The target is Protein SCO1/2 from Sphingomonadaceae.

Target sequence: MNLPRIALLSLLLSLGPVLAGCDKTPPAEPPLAGSSIGGPFTLIDQQGKTVRASDFAGKYRIVYFGYTYCPDVCPVDMQNIGGGMAKLRPTDPDLARKVAVIFISLDPERDTPDVVGKFVSAFGPDIIGLTGSAKAIDAAAKEYKVFYKKAQPEGASGYLINHSNAAYLMGPQGEPIALLSADESPQAVADELRKWVQ

Starting nanobody, numbered sequentially rather than by an antibody scheme: EVQLLESGGGLVQPGGSLRLSCAASGRTIEYFILAWFRQAPGKERELVSEIDGDDPPKYADSVKGRFTISRDNSKNTLYLQMNSLKPEDTAVYYCNAISLGHGGIGVYWGQGTLVTVSS

Structure prediction before any mutation:
């Protein structure tokens, strides 16, 4: 019941880490904190229901822009995102419940609600697939600073979309937190979610 | 490995001017989203100004009409011209760059440069 000797040892330990001489700003902040990335959208989900960015209030969001005709990059990134969530569900179920996974199509002409729904279902349960009018999709892409442009290789029967393939982690108020390493592995995604989701 | 180095901070009287520079190395800044942030003692870091492609630059309401963001791709440098400085502009100013595709995805921060506006 006597604490004075323990308190003195605690004071000495608190000074050591501060004097380690790192040039980074303390305390650590989310890499995208204060950035203008993010904003409202009004889109259509795989069941044809209207979905707004505000519908996710209180939840963290993984937001990924792509299209279902993408030959390799979008499926790989979505597989890593879905796989990261699958790793979290058994070990960190409360954390996993706080995260919504949102795929937003850049290709309204081919990505109907049904098409997007079939696409996202391949990568895990409860992934929300969003599409909409070209105007609504363009507005959403601009809010997230997503570049995209149609490209049609000579002699091809269809078109591709060159686009930013960033995976955004957004916070419960829609604030930007970080870019996830969806191009690396499911484990990298899971580790980053453990780091930022509280 | 992108590195950002701010310079041009210092002590200035109210009503004075400073020009901040942010020299980038490792990759060209042409396709980055580029921004200045600032953090005053005891406050959260806030966005001051941003350039994103050909869009008009954005400014915080508190600096509109006084600050001008610009870039020079040939020098790989971002600038912030700060005119009509006020004591409330006192802060550490940080350069920020976000790459969303060209040559890799990443978020980069400089170490900051101190601006002190004292009456």
């Amino acid at each position: 019941m006597n604490l004075p000797r323990i308190a003195l040892l605690s004071l000495l330990l608190s000074l050591g880490p501060v004097l380690a001489g790192c040039d980074k700003t303390p305390p650590a902040e989310p890499p995208l904190a204060g950035s203008s990335i993010g904003g409202p959208f009004t889109l259509i989900d795989q069941q044809g229901k209207t979905v707004r960015a505000s519908d996710f209030a209180g939840k963290y969001r993984i937001v990924y822009f792509g299209y279902t005709y993408c030959p390799d990059v979008c499926p790989v990134d979505m597989q890593n995102i879905g796989g990261g969530m699958a790793k979290l569900r058994p070990t960190d179920p409360d954390l996993a419940r706080k995260v919504a996974v949102i795929f937003i199509s850049l290709d309204p002409e081919r990505d109907t609600p049904d098409v997007v729904g079939k696409f996202v279902s391949a990568f895990g349960p409860d992934i929300i697939g969003l599409t909409g009018s070209a105007k609504a999709i363009d507005a959403a892409a601009k809010e997230y600073k997503v570049f995209y442009k149609k490209a049609q290789p000579e002699g091809a029967s269809g078109y591709l979309i060159n686009h930013s393939n960033a995976a955004y982690l957004m916070g419960p108020q829609g604030e930007p937190i970080a870019l996830l390493s969806a191009d690396e592995s499911p484990q990298a995604v899971a580790d980053e979610l453990r780091k930022w989701v509280q | 490995e992108v590195q950002l180095l701010e310079s041009g901070g210092g002590l200035v009287q109210p009503g004075g001017s400073l020009r901040l520079s942010c020299a980038a190395s490792g990759r060209t800044i042409e396709y980055f989203i580029l921004a200045w942030f600032r953090q005053a003692p005891g406050k959260e870091r806030e966005l001051v100004s941003e350039i994103d492609g050909d869009d008009p630059p954005k400014y915080a309401d508190s600096v509109k009409g006084r600050f001008t963001i610009s870039r020079d791709n040939s020098k790989n440098t971002l600038y912030l011209q700060m005119n009509s400085l006020k004591p409330e502009d006192t802060a550490v100013y940080y350069c920020n760059a976000i790459s969303l595709g060209h040559g890799g995805i990443g978020v980069y921060w400089g170490q900051g440069t101190l601006v002190t506006v004292s009456s």

All the structures and binding effects that follow are computed, and none has been measured.

We begin with S99->M in the binder's CDR3, where the serine only grazes target L179. The variant ranks far worse. It has no reliable pose, so we can only guess that methionine is too bulky here. The starting design remains our baseline, the best so far.

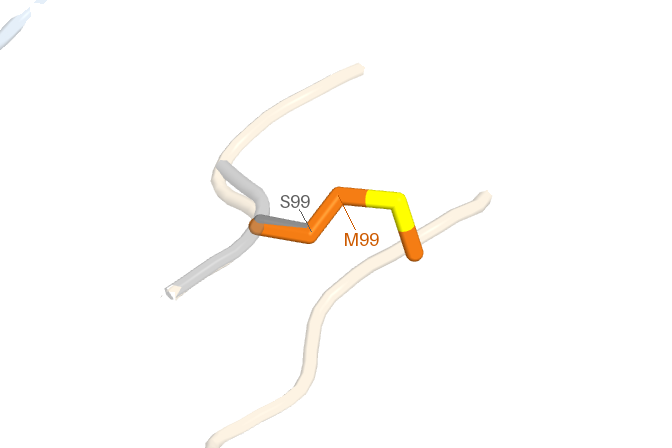
S99->M laid onto the earlier pose, with the old side chain gray and the new orange; target residues, blue in close-ups, are too distant to appear. These views use one predicted model apiece and draw its polar contacts as dashes; the description keeps to bonds found in a majority of the models.

Round two combines D52->L in CDR2 with I98->E and V107->I in CDR3. The aspartate forms a salt bridge with target K145, the isoleucine lies against target L32, and the valine meets target P31, L32 and L179. Computed binding goes down sharply, and we keep the baseline. No dependable pose emerges. A charge beside a leucine could be costly, but the replacements cannot be separated.

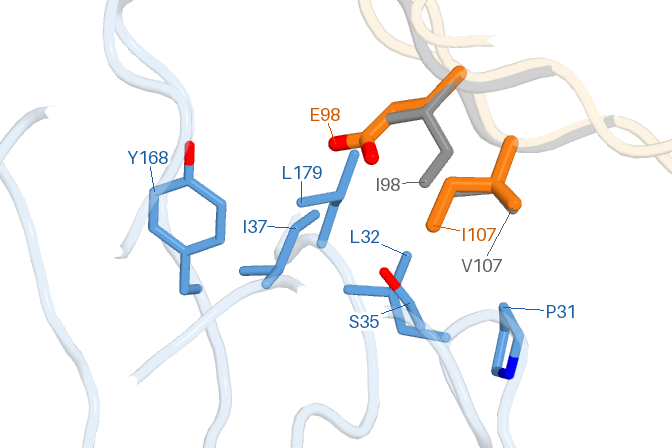
V107->I and I98->E laid onto the earlier pose, near target P31, L32 and L179.

Next come S99->N and I105->H, both in CDR3. The serine skims target L179, while the isoleucine rests on target N165, A166 and L179. This pair ranks better and becomes the baseline. Binder N99 still hardly reaches the target, H105 keeps only target N165 and A166, and framework R45 loses its salt bridge to target E29. These contacts don't explain the gain.

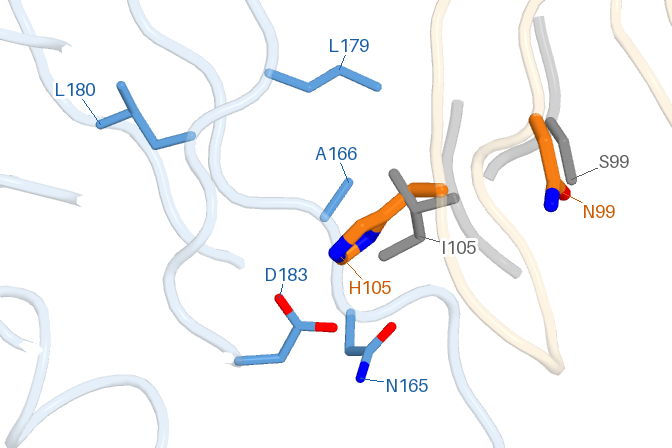
I105->H and S99->N, with target N165, A166 and L179.

Round four is L100->N, replacing a CDR3 leucine that sits against target K145, Y168 and L179. We get a better predicted binder and carry it forward. The asparagine hydrogen-bonds to target Y168 and the backbone of K145, and its own backbone bonds with that of target A166. Binder H105 moves to target S181 and D183, and D52 loses its salt bridge. The likely lesson is that this site offers polar partners that a leucine side chain cannot satisfy.

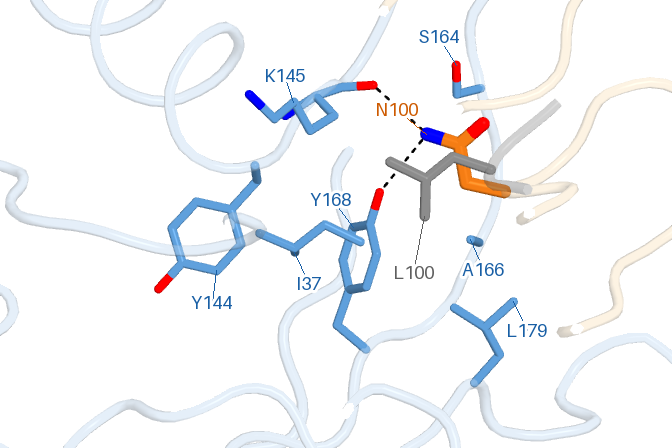
L100->N among target K145, A166, Y168 and L179.

Now we try G101->S, where the CDR3 glycine brushes the target from H163 to A166. The ranking is about the same, so the baseline stays. The pose shifts, binder N100 gains a backbone bond to target N165, and H105 trades target S181 and D183 for N165 and A166. Gains and losses may cancel.

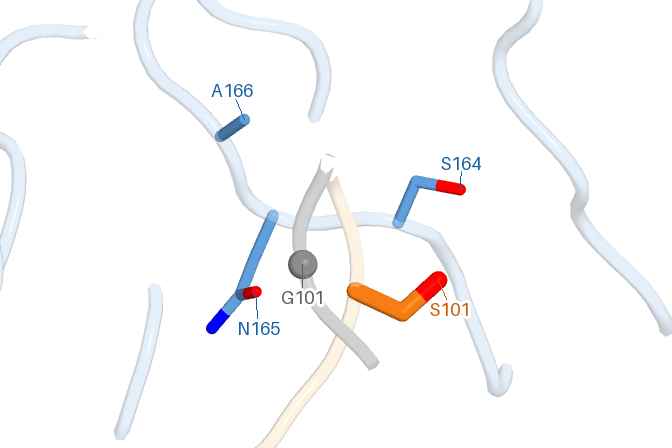
G101->S beside target S164, N165 and A166.

Round six brings K58->I, N100->L and H105->I. The CDR2 lysine sits near the like charge of target K145, the asparagine holds its hydrogen bonds, and the histidine contacts target S181 and D183. Computed binding goes down, and we keep none of them. In a shifted pose, L100 and I105 regain their original packing, D52 recovers its salt bridge, and I58 grazes target S36. Losing the asparagine's bonds probably hurts, as round four would suggest.

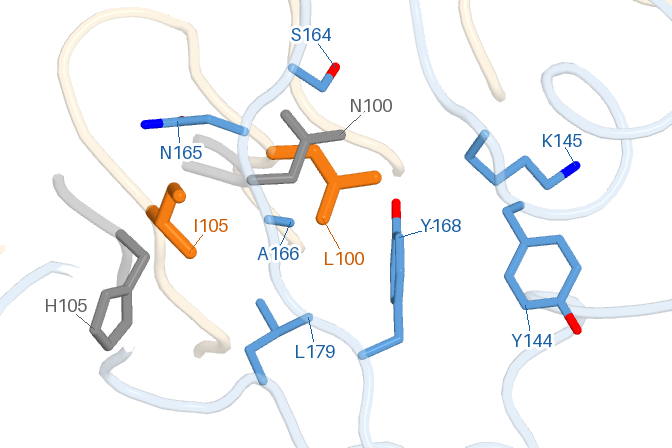
N100->L and H105->I, with target K145, N165, A166, Y168 and L179.

With D52->F, we replace a CDR2 aspartate that now merely leans on target K145. The design ranks better, giving us a new baseline. The phenylalanine spreads across target K145, V146 and F147, and burying that nonpolar surface plausibly supplies the gain. Meanwhile, binder N100 and H105 bond to target N165, H105 leaves target S181 and D183, and framework W109 loses its bond to the backbone of target P31.

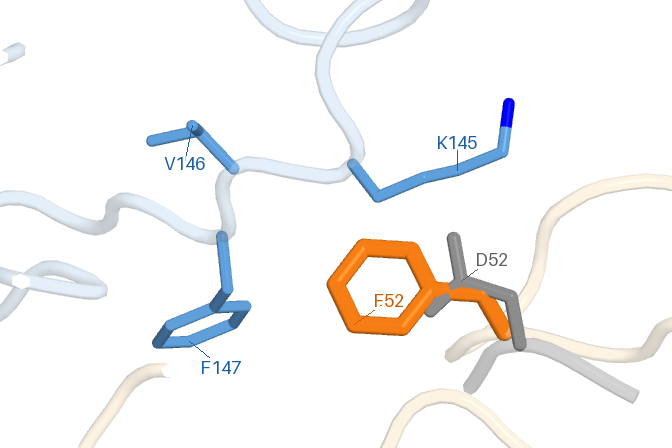
D52->F against target K145, V146 and F147.

Round eight pairs E50->F with G106->Y. The CDR2 glutamate hydrogen-bonds to target S36 and forms a salt bridge with target K145, while the CDR3 glycine just reaches target L179. The result is a much poorer predicted binder, which we discard. Its pose is uncertain, and either lost polar bonds or crowding by the rings could be responsible.

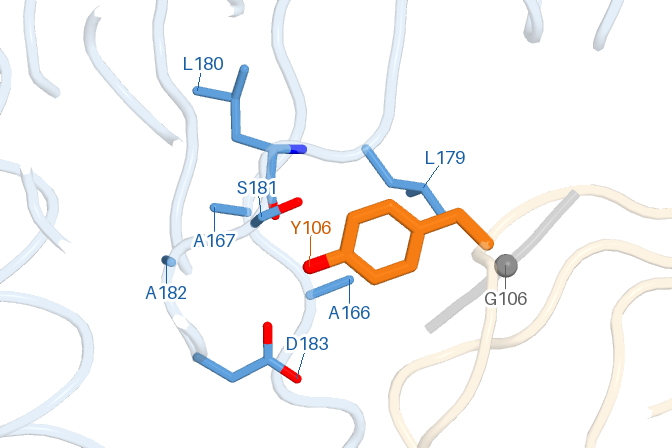
G106->Y laid onto the earlier pose, near target A166 and L179 through D183.

We turn to Y31->G in CDR1, with D55->Q and K58->I in CDR2. The tyrosine has no lasting target contact, the aspartate forms a salt bridge with target K142, and the lysine is still near target K145. Computed binding goes up, and all three enter the baseline. Binder G31 stays clear of the target, Q55 rests on target K142, and I58 lightly touches target S36 and K145. Relief of charge repulsion may help, though no replacement can take the credit alone.

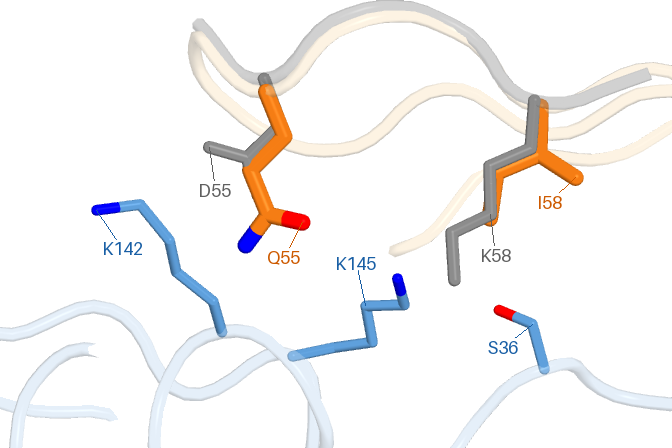
D55->Q and K58->I, with target S36, K142 and K145.

In round ten, H102->G removes a CDR3 side chain that skims target H163 and N165. Computed binding hardly moves, and we keep the histidine. The glycine still grazes target N165, and binder R45 regains its salt bridge to target E29. The ring apparently contributes little.

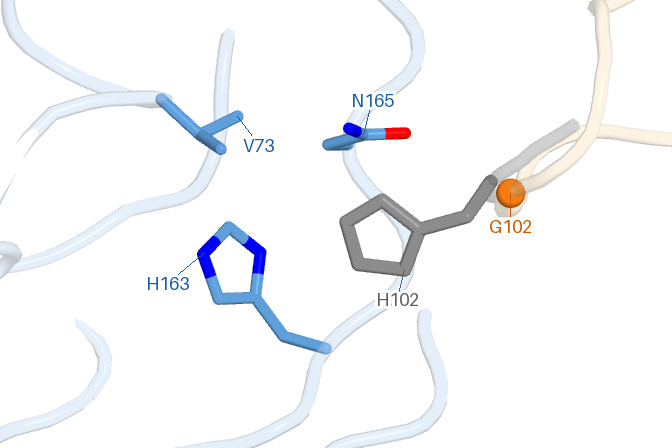
H102->G near target V73, H163 and N165.

Consider Q55->A with H105->I. The glutamine lies against target K142, and the histidine hydrogen-bonds to target N165 while also touching A166. This variant ranks worse and is dropped. The alanine makes no steady contact, and the isoleucine exchanges target N165 for L179. Either loss could matter.

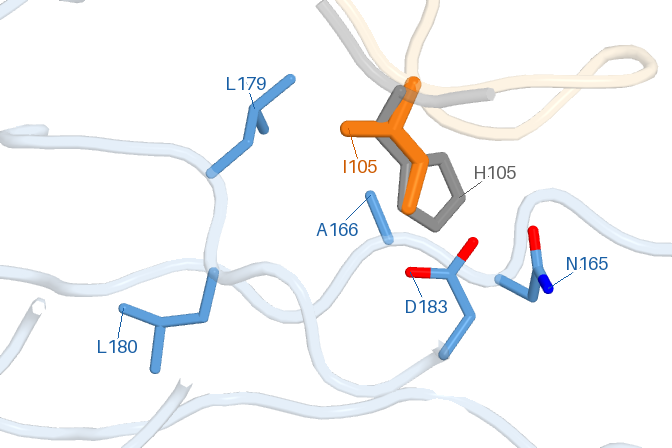
H105->I, with target N165, A166 and L179.

Round twelve combines F52->Y and I98->L. The phenylalanine covers target K145 through F147, and the isoleucine meets target L32. We get a poorer predicted binder, so the baseline holds. The tyrosine trades some packing for hydrogen bonds to target S164 and the backbone of K145 and F147. The leucine adds target L179, while binder V107 loses target L32. This round alone cannot tell us which change costs more.

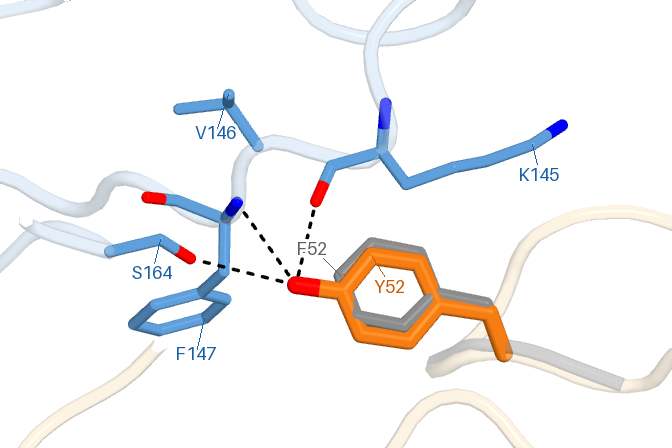
F52->Y beside target K145, V146, F147 and S164.

Next are Q55->D, N100->L and H105->I. The glutamine touches target K142, the asparagine bonds to target K145, N165, A166 and Y168, and the histidine bonds to target N165. Computed binding goes down steeply, and we set the variant aside. The aspartate finds no stable partner, the other two offer only packing, and binder F52 slips off target V146. Stripping the hydrogen bonds from CDR3 is a likely cause.

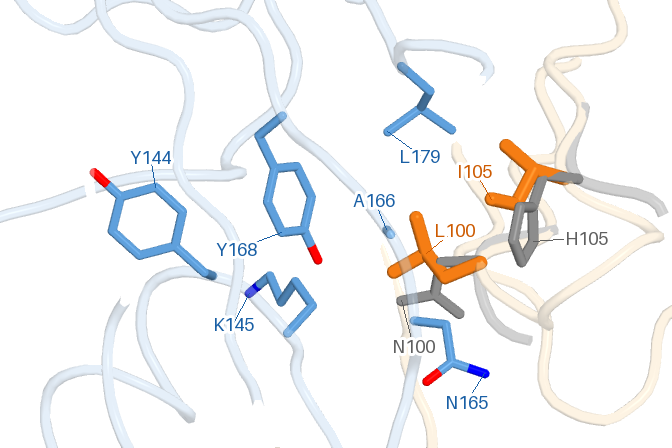
N100->L and H105->I, with the old binder laid onto the new pose, near target K145, N165, A166 and Y168.

Round fourteen, N100->Q, lengthens the amide that bonds to target Y168 and the K145 backbone. It ranks about level, and asparagine stays. Glutamine keeps the bonds to the target backbone but only packs against Y168. Elsewhere, binder Q55 and G101 gain bonds to the target backbone, while E50 loses its salt bridge and H105 its hold on target N165. Either amide seems to suit this site.

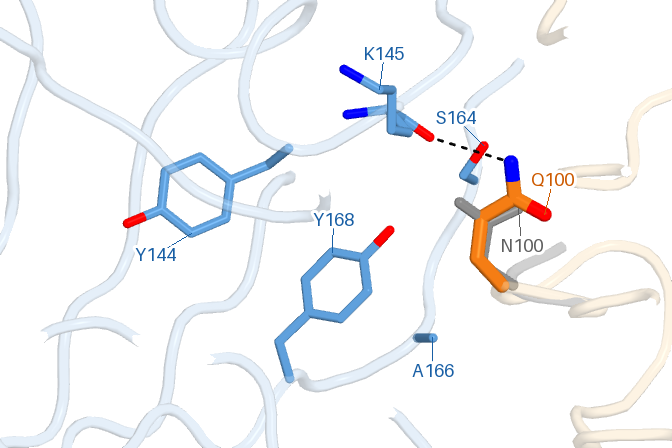
N100->Q among target K145, S164, A166 and Y168.

Now F52->E puts a negative charge in place of the ring covering target K145, V146 and F147. The design ranks far worse, and we retain phenylalanine. Glutamate touches only target K145, without a salt bridge, and binder Q55 loses target K142. Nonpolar coverage appears to matter more here than a complementary charge.

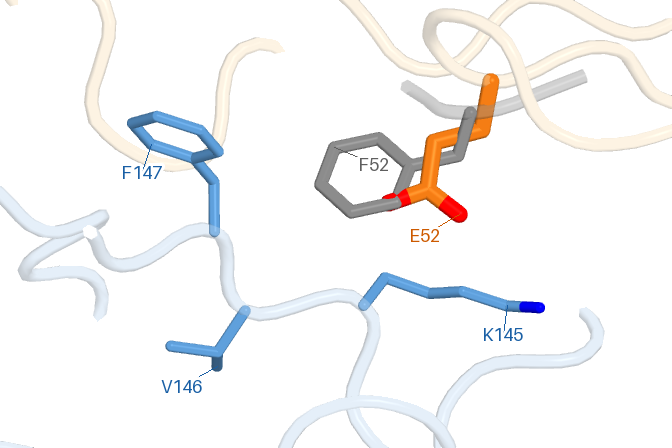
F52->E, with target K145, V146 and F147.

Round sixteen joins F52->V, at the ring on target K145 through F147, with G106->S, at the glycine skimming target L179. It is a far poorer predicted binder and is not kept. Valine reaches only target K145, and serine still just grazes target L179. Valine is probably too short, although the serine may share the blame.

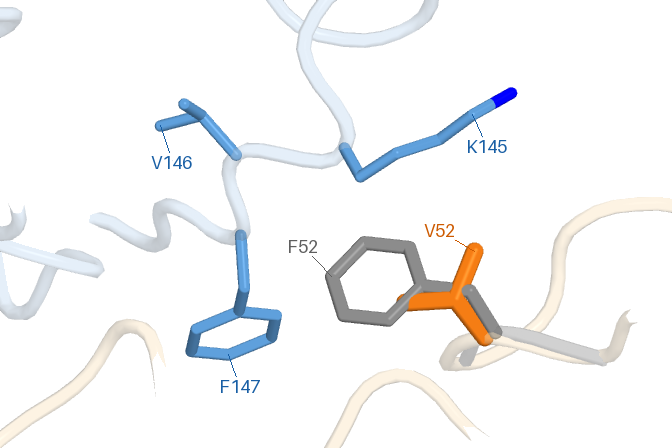
F52->V, with target K145, V146 and F147.

Here is F52->Y by itself, adding a hydroxyl to the ring on target K145 through F147. Computed binding is essentially unchanged, so phenylalanine stays. Tyrosine again bonds to target S164 and the backbone of K145 and F147, perhaps offsetting its reduced packing. That points to I98->L, alone or in combination, as the trouble in round twelve.

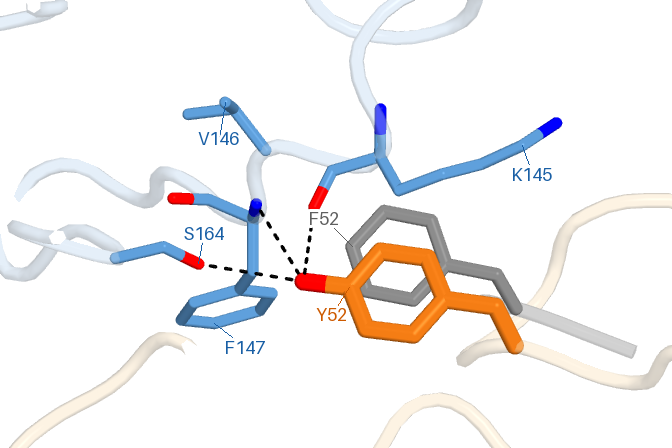
F52->Y, with target K145, V146, F147 and S164.

Round eighteen makes F52->D and H105->F, replacing the ring on target K145 through F147 and the histidine bonded to target N165. The pair ranks far worse, and the baseline stands. No trustworthy pose is found. Losing the ring at 52 probably contributes, given round seven, but the effect at 105 remains unknown.

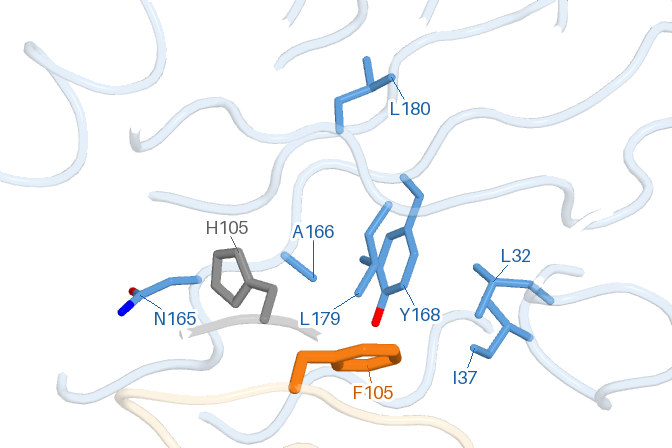
H105->F, with target N165, A166, Y168 and L179.

The best design is therefore the one from round nine, carrying Y31->G, D52->F, D55->Q, K58->I, S99->N, L100->N and I105->H. It ranks far better than the start, and its interface is predicted with confidence.

Final sequence: EVQLLESGGGLVQPGGSLRLSCAASGRTIEGFILAWFRQAPGKERELVSEIFGDQPPIYADSVKGRFTISRDNSKNTLYLQMNSLKPEDTAVYYCNAINNGHGGHGVYWGQGTLVTVSS

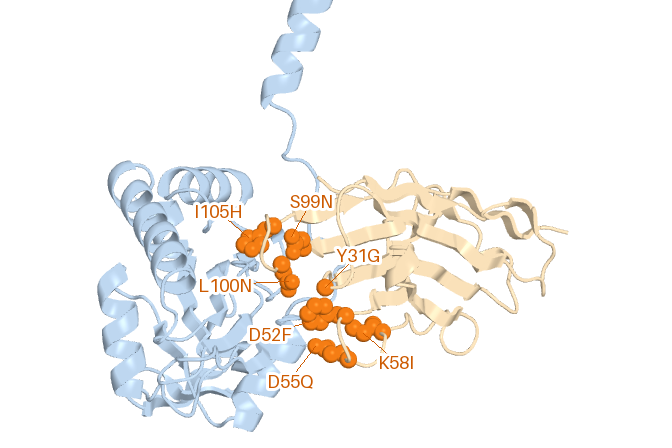
The final complex, with the target pale blue, the binder pale orange and the changed side chains as orange spheres.

So what does this target want? Most clearly, the predictions favor an aromatic ring at binder position 52, against target K145 through F147, and an amide at 100, bonding to the target backbone near Y168. Phenylalanine or tyrosine serves at the first, and asparagine or glutamine at the second.

Around these, the favored design places binder E50 against target S36 and K145, Q55 on target K142, and H105 on target N165 and A166. Binder I98 and V107 cover the nonpolar patch of target P31, L32 and L179, while I33 and F37 meet target I37 and G34, respectively. None of these was changed alone, so their individual worth is less certain.

The predictions argue against acidic side chains at binder 52, leucine at 100 and methionine at 99. More tentatively, they discourage valine at 52, replacing I98 or G106, and putting a positive charge at 58 beside target K145.